# Shaping an antibody against a Streptomyces phosphopantetheine binding protein

The target is a phosphopantetheine binding protein from an unclassified Streptomyces, possibly one domain of a larger chain. The site spans several helices and their connecting loops, mixing acidic and hydrophobic side chains. Every structure and effect here is predicted, and none is measured.

Target sequence: MSDTPLGQVLTAASEILMREVGPEDDFFSAGGDSVAAVELVTELEKMFHTEIDLELVLTQPDFAALATVLADVSASRDR

Starting antibody Fv: VH: EVQLVESGGGLVQPGGSLRLSCAASGFTSSSNAMTWVRQAPGKGLEWVSVIQGSGSTYYADSVKGRFTISRHNSKNTLFLQMNSLRAEDTAVYYCARHIVGRLKYVWGQGTTVTVSS VL: DIQMTQSPSSLSASVGDRVTITCRASQSVNEVLNWYQQKPGKAPKLLIFAAILLQTGAPSRFSGSGSGTDFTLTISSLQPEDFATYYCQQFNYNYPWTFGQGTKLEIK

Structure prediction before any mutation:
Amino acid sequence: MSDTPLGQVLTAASEILMREVGPEDDFFSAGGDSVAAVELVTELEKMFHTEIDLELVLTQPDFAALATVLADVSASRDR
Amino acid sequence: EVQLVESGGGLVQPGGSLRLSCAASGFTSSSNAMTWVRQAPGKGLEWVSVIQGSGSTYYADSVKGRFTISRHNSKNTLFLQMNSLRAEDTAVYYCARHIVGRLKYVWGQGTTVTVSS
Amino acid sequence: DIQMTQSPSSLSASVGDRVTITCRASQSVNEVLNWYQQKPGKAPKLLIFAAILLQTGAPSRFSGSGSGTDFTLTISSLQPEDFATYYCQQFNYNYPWTFGQGTKLEIK
Repeated sequence: MSDTPLGQVLTAASEILMREVGPEDDFFSAGGDSVAAVELVTELEKMFHTEIDLELVLTQPDFAALATVLADVSASRDR
Repeated sequence: EVQLVESGGGLVQPGGSLRLSCAASGFTSSSNAMTWVRQAPGKGLEWVSVIQGSGSTYYADSVKGRFTISRHNSKNTLFLQMNSLRAEDTAVYYCARHIVGRLKYVWGQGTTVTVSS
Repeated sequence: DIQMTQSPSSLSASVGDRVTITCRASQSVNEVLNWYQQKPGKAPKLLIFAAILLQTGAPSRFSGSGSGTDFTLTISSLQPEDFATYYCQQFNYNYPWTFGQGTKLEIK
């Protein structure tokens, strides 16, 4: 279980989608839908301790890109 | 309760510039995407630009190179700098964004830009 | 760019009718599509987020369906306040974001 932003995203996404996902997987191609996206955001908000816009999650091409933007948002909050 | 208020519209000649502002009152989050949408008289909605929570910016082709979206994070204020204005830029300009909650999306009342000789 | 085509461009209906408005994307947008309502002289209002998610506070008679390229907004029993223009919008990560041309819903 990685504490990196990417590790956290992959863990949450794998649990929500009930399958193992990798950094280059696209949320919708990996079996996600809008309902699962709401669940993923809820879990990510807990892990990153911040409000996360569902639109931000839905507009990323893969989980690596999502982890990058969440790391940037989290770092901004910490300063 | 969040309200968005646009300002900065007016009458300007072709080739001129205007700067639109969108101020939020109430709670907002810097992680929200902030968007400009316009509507020419009697026409449909046209997306103009977005600034993502990450800071990334994107533009419609019709305005790329002429318009610049920006924000003041500390003041929750969105801007649209419009240069080299053309008659076809005449429209009501709305700002819009998600506010608190994943399914709460708010539009301002709009500000009118008229580009005419 | 992803083109969004709405059908019909306008329609007339009576209070109590079931109304269906469609939106077709020129390429897949998955479920990344919103529906908005706009009354004359007013700003648009979000009804449906991401194809199927009813906006908080929107009446339950509105529902959305579809995925990929074909999307539907349904009003199960039309009310007097529902006469408006309806727009779909895709917000896929392949910019730019685009709106459909709108569907004007008029009283019969």

Antibody residues are marked HC (heavy chain) or LC (light chain), and unmarked residues belong to the target. Numbering is sequential along each chain. Each design is built from, and compared with, the best design so far.

## Around target Ser34 and Asp53

In CDR-L1, LC Asn30 rests against target Phe28, while LC Glu31 contacts Asp33 and hydrogen bonds to the side chain and backbone of Ser34. Is LC N30I+E31N predicted to enhance affinity, reduce it or leave it alone?

Result: Reduce it sharply, so both replacements are dropped. The complex cannot be modelled with confidence. The shorter LC Asn31 may fail to reach Ser34, but either change could be responsible.

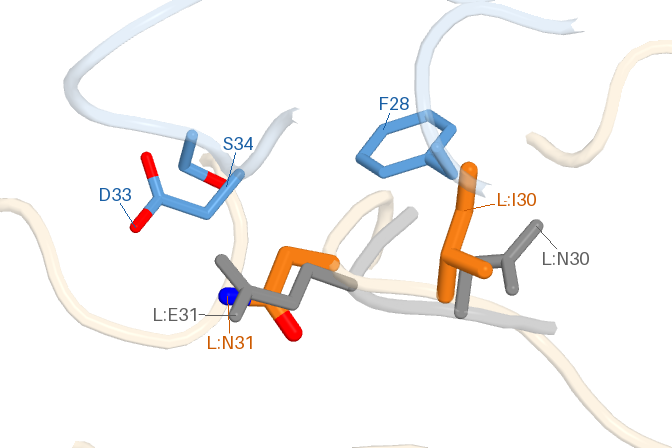
LC N30I+E31N laid onto the earlier pose near Phe28, Asp33 and Ser34, with old side chains gray, new ones orange and target residues blue. Dashes in these pictures mark polar contacts in a single prediction; the description keeps to bonds found in a majority of the models.

HC His98, in CDR-H3, lies against target Asp53 and hydrogen bonds to it. After HC H98R, how does predicted binding compare?

Result: It is better, and the replacement is kept. Arginine forms a salt bridge with Asp53, while HC Gln52 gains contact with Leu56 and LC Tyr93 with Gln60. A dependable positive charge probably suits this acidic stretch.

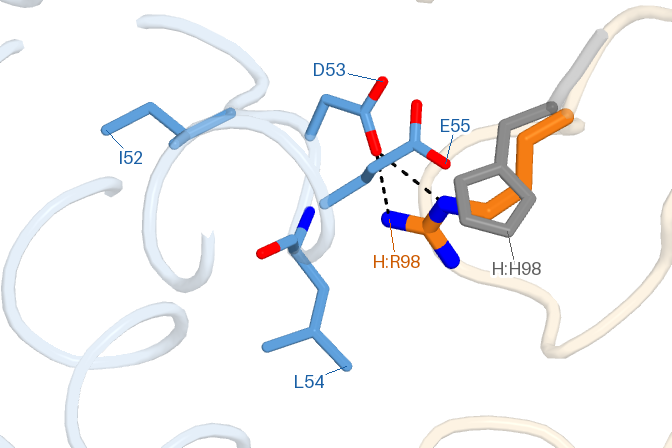
HC H98R beside target Ile52, Asp53, Leu54 and Glu55.

LC Leu53, in CDR-L2, sits against target Ser34. Does LC L53I make a stronger or weaker binder in the model?

Result: Weaker, so leucine stays. Isoleucine still touches Ser34, and the contacts do not explain the loss. Branching nearer the backbone may fit less comfortably.

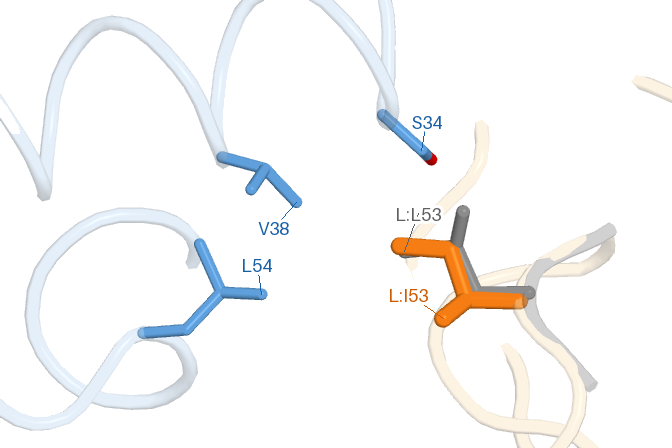
LC L53I with target Ser34, Val38 and Leu54.

## Around target Pro61, Val69 and Leu54

LC Tyr93, in CDR-L3, covers target Thr59, Gln60 and Pro61. Is predicted binding up, down or flat after LC Y93E?

Result: Far down, and tyrosine stays. No reliable pose emerges. Glutamate probably gives up a broad surface suited to proline, and it brings negative charge to an already acidic target.

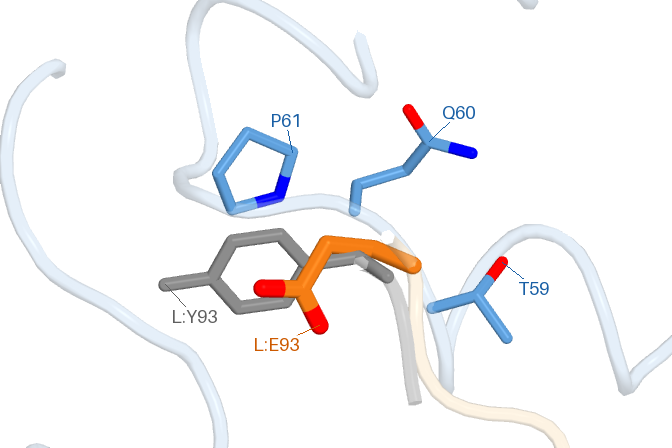
LC Y93E at target Thr59, Gln60 and Pro61.

HC Ser54, in CDR-H2, touches target Val69. Does HC S54L help, hurt or make no difference to predicted binding?

Result: It hurts, and is set aside. Leucine reaches Val69, Asp72 and Val73, but HC Ala33 loses its backbone hydrogen bond to Asp53, and HC Gln52 loses both Leu56 and Thr59. The extra bulk seems to push neighbors away from their partners.

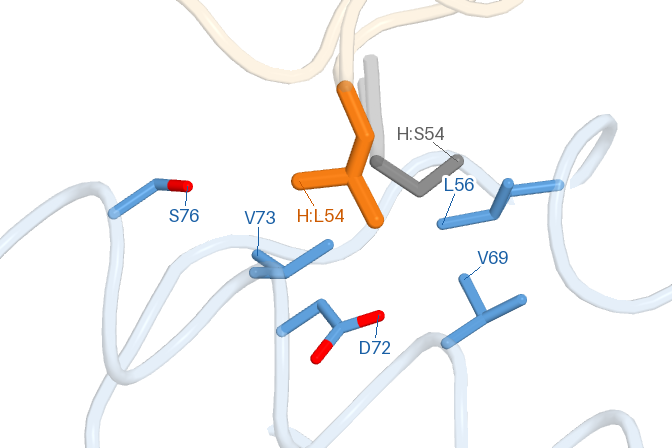
HC S54L among target Leu56, Val69, Asp72, Val73 and Ser76.

HC Leu103, in CDR-H3, only grazes target Leu54, and LC Ala50, in CDR-L2, hydrogen bonds through its backbone to Ser34. How would you classify the predicted effect of HC L103F + LC A50T on affinity?

Result: Strongly detrimental, and neither is kept. The model finds no convincing placement for the antibody. Both side chains grow, so crowding is plausible, though it cannot be pinned on either one.

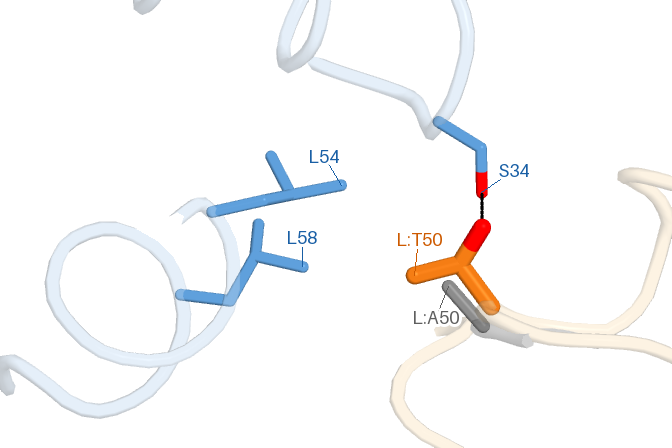
LC A50T near target Ser34, Leu54 and Leu58.

## Target Glu51 to Pro61

HC Ala33, in CDR-H1, makes a backbone hydrogen bond to target Asp53. With HC A33S, how is the antibody expected to compare with the best design so far?

Result: It is predicted to bind better, and serine is carried forward. The backbone bond survives and a hydrogen bond to Glu55 appears, although LC Tyr93 slips off Gln60. A hydroxyl likely offers the carboxylate a partner at little cost in space.

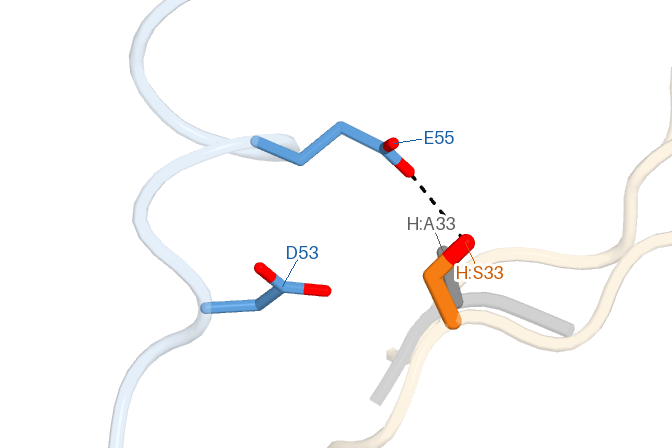
HC A33S beside target Asp53 and Glu55.

HC Gly101, in CDR-H3, has no lasting contact with the target, and LC Tyr93 now touches Thr59 and Pro61. Would HC G101R + LC Y93W give a stronger or weaker predicted binder?

Result: Neither; it is comparable, and the pair is not adopted. Tryptophan spans Thr59, Gln60 and Pro61, while arginine only brushes Glu51. The replacements may each do little, or they may offset one another.

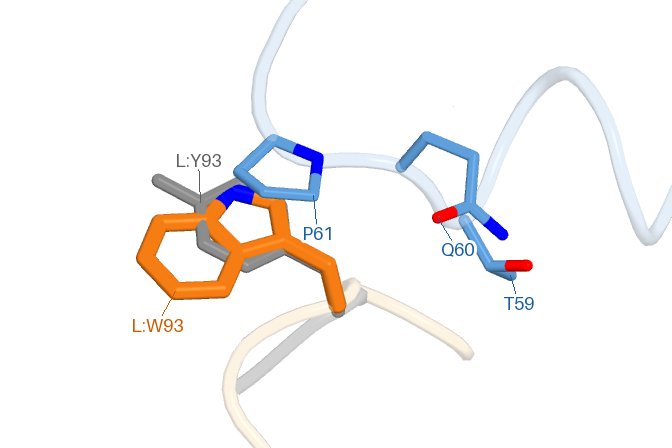
LC Y93W, from the design with HC G101R, against target Thr59, Gln60 and Pro61.

HC Val100, also in CDR-H3, leans on target Glu51, with LC Tyr93 still on Thr59 and Pro61. Up, down or flat: predicted binding after HC V100S + LC Y93W?

Result: Up, and both are kept. Tryptophan again covers Thr59 through Pro61, and serine makes only glancing contact with Glu51. A broader ring may help, as may removing a hydrophobic group from beside a charge. Neither replacement is tried alone, so the gain belongs to the pair.

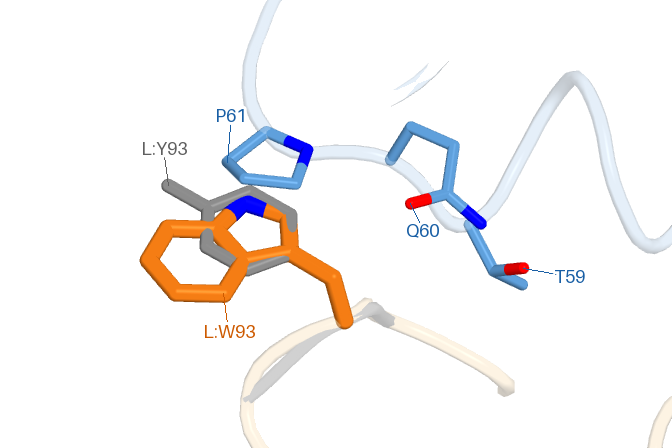
LC Y93W, from the design with HC V100S, against target Thr59, Gln60 and Pro61.

## Around target Phe28, Asp53 and Leu56

LC Val32, in CDR-L1, nestles against target Phe28. How would you rate LC V32G for predicted binding: helpful, harmful or neutral?

Result: Very harmful, so valine stays. Glycine holds no stable contact, and new contacts from LC Glu31 to Phe28 and HC Ser31 to Glu51 do not compensate. Losing valine probably uncovers part of the aromatic ring and loosens the loop.

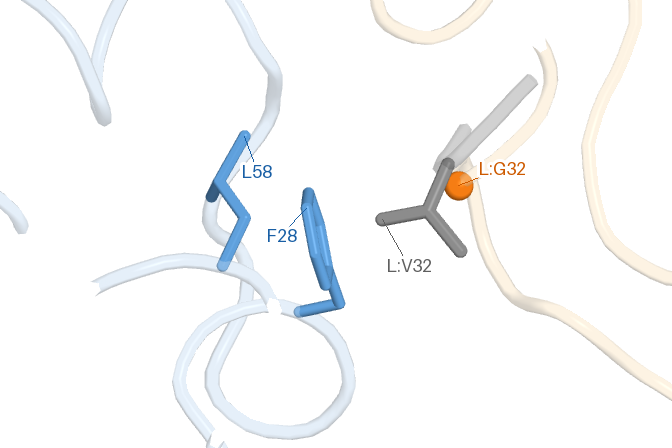
LC V32G near target Phe28 and Leu58.

In the best design so far, HC Arg98 now only skims target Asp53. Is HC R98F enhancing, neutral or detrimental for predicted affinity?

Result: Detrimental, and arginine remains. Phenylalanine lies against Glu55, HC Ser100 gains contacts with Asp53 and the Leu54 backbone, and HC Tyr105 hydrogen bonds to Glu55. However, HC Asn32 leaves Asp53, and HC Arg102 loses its salt bridge with Glu45. Arginine may matter through its charge and by positioning the loop, even without a firm bridge of its own.

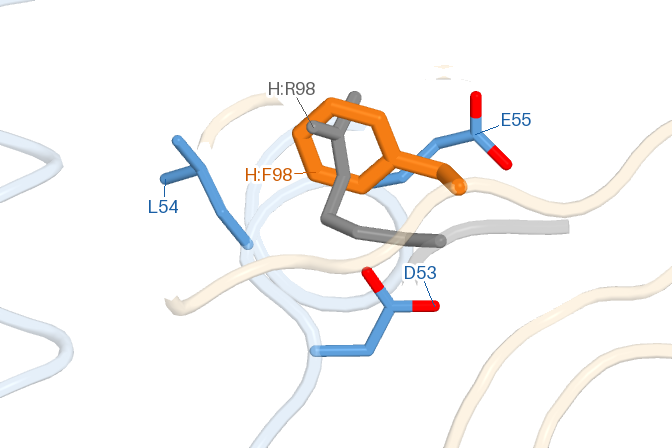
HC R98F beside target Asp53, Leu54 and Glu55.

HC Gln52, in CDR-H2, rests on target Leu56 and hydrogen bonds to Thr59. Following HC Q52F, how does modelled binding compare?

Result: It is far worse, so glutamine stays. The ring contacts Glu55 and Leu56 but cannot bond to Thr59. HC Asn32 loses Asp53, HC Ser33 loses Glu55 and HC Ser54 loses Val69. Gains elsewhere, including a salt bridge from HC Arg98 to Glu55, fall short, suggesting that the rigid ring upsets a close polar fit.

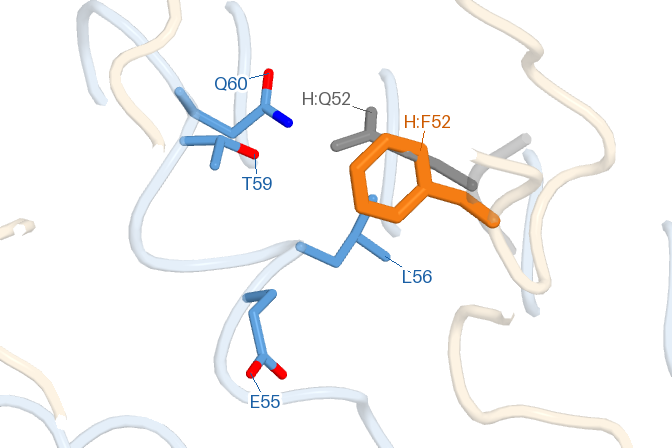
HC Q52F among target Glu55, Leu56, Thr59 and Gln60.

## The Ser34 and Val69 patches

LC Glu31 still contacts target Asp33 and hydrogen bonds to Ser34. Would you expect a stronger or weaker binder from LC E31M?

Result: Neither; predicted binding is comparable, and glutamate is retained. Methionine gives up the hydrogen bonds but lies along Phe28, Asp33 and Ser34. Its similar reach apparently lets packing stand in for polar bonding.

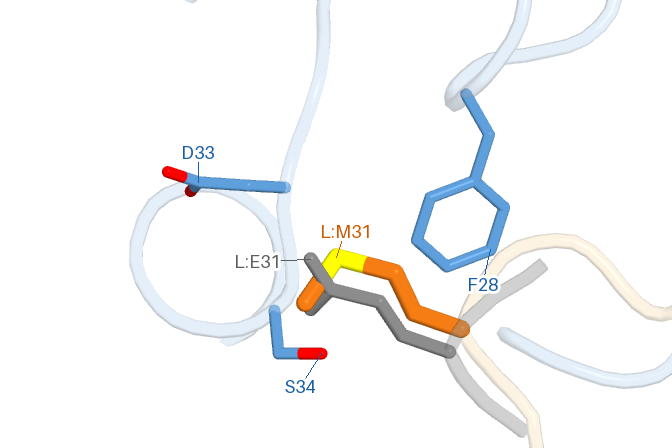
LC E31M with target Phe28, Asp33 and Ser34.

HC Ser54 still sits against target Val69. Does HC S54G send predicted binding up, down or nowhere?

Result: It stays about flat, and serine is retained. Glycine makes only faint contact with Asp72 and Val73, and HC Ser31 loses its hydrogen bond to the Glu51 backbone. Considering the leucine result too, staying small seems to matter more here than touching Val69.

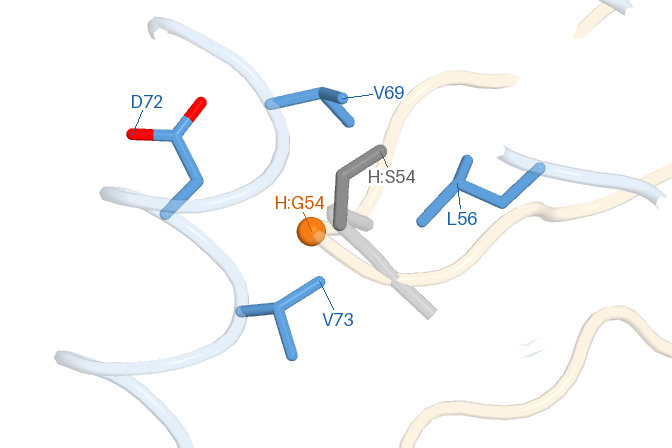
HC S54G near target Leu56, Val69, Asp72 and Val73.

LC Glu31 has its usual partners, target Asp33 and Ser34. Is LC E31A predicted to help binding, hurt it or be neutral?

Result: It hurts badly, and is not kept. Alanine touches only Phe28. Since uncharged methionine is tolerated, the likely problem is the lost reach to Asp33 and Ser34, which would also fit the earlier design containing asparagine.

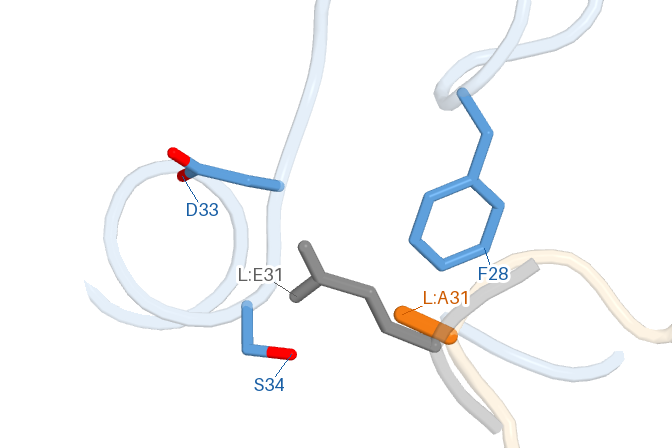
LC E31A with target Phe28, Asp33 and Ser34.

## What this target wants

The best design overall carries HC A33S+H98R+V100S and LC Y93W. It is predicted to bind far better than the starting antibody, with moderate confidence in the modelled interface.

Final sequence: VH: EVQLVESGGGLVQPGGSLRLSCAASGFTSSSNSMTWVRQAPGKGLEWVSVIQGSGSTYYADSVKGRFTISRHNSKNTLFLQMNSLRAEDTAVYYCARRISGRLKYVWGQGTTVTVSS VL: DIQMTQSPSSLSASVGDRVTITCRASQSVNEVLNWYQQKPGKAPKLLIFAAILLQTGAPSRFSGSGSGTDFTLTISSLQPEDFATYYCQQFNWNYPWTFGQGTKLEIK

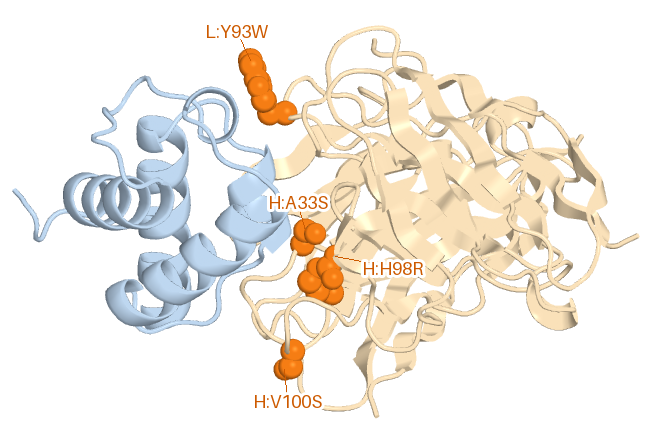
The final complex, with the target pale blue, the antibody pale orange and side chains that differ from the start shown as orange spheres.

Along the target's acidic surface, the predictions favor hydrogen bond donors and well-placed positive charge. HC Ser33 bonds to Asp53 and Glu55, HC Ser29 and HC Ser31 to Glu51, and HC Arg102 pairs with Glu45. Arginine is preferred to histidine or phenylalanine at HC 98. In CDR-H2, they favor glutamine at HC 52 for Leu56 and Thr59, and a small residue at HC 54.

The light chain supplies aromatic cover. LC Phe49, LC Phe91 and LC Trp97, never varied here, lie across the stretch from Leu54 to Thr59, and the predictions favor a large ring at LC 93 over Thr59 to Pro61. Near Phe28 and Ser34, they favor valine at LC 32, leucine at LC 53 and a long side chain, glutamate or methionine, at LC 31.

They argue against trimming LC 31 or LC 32, putting an acid at LC 93, or placing bulky hydrophobic groups at HC 52 or HC 54, where new contacts come at the expense of existing ones.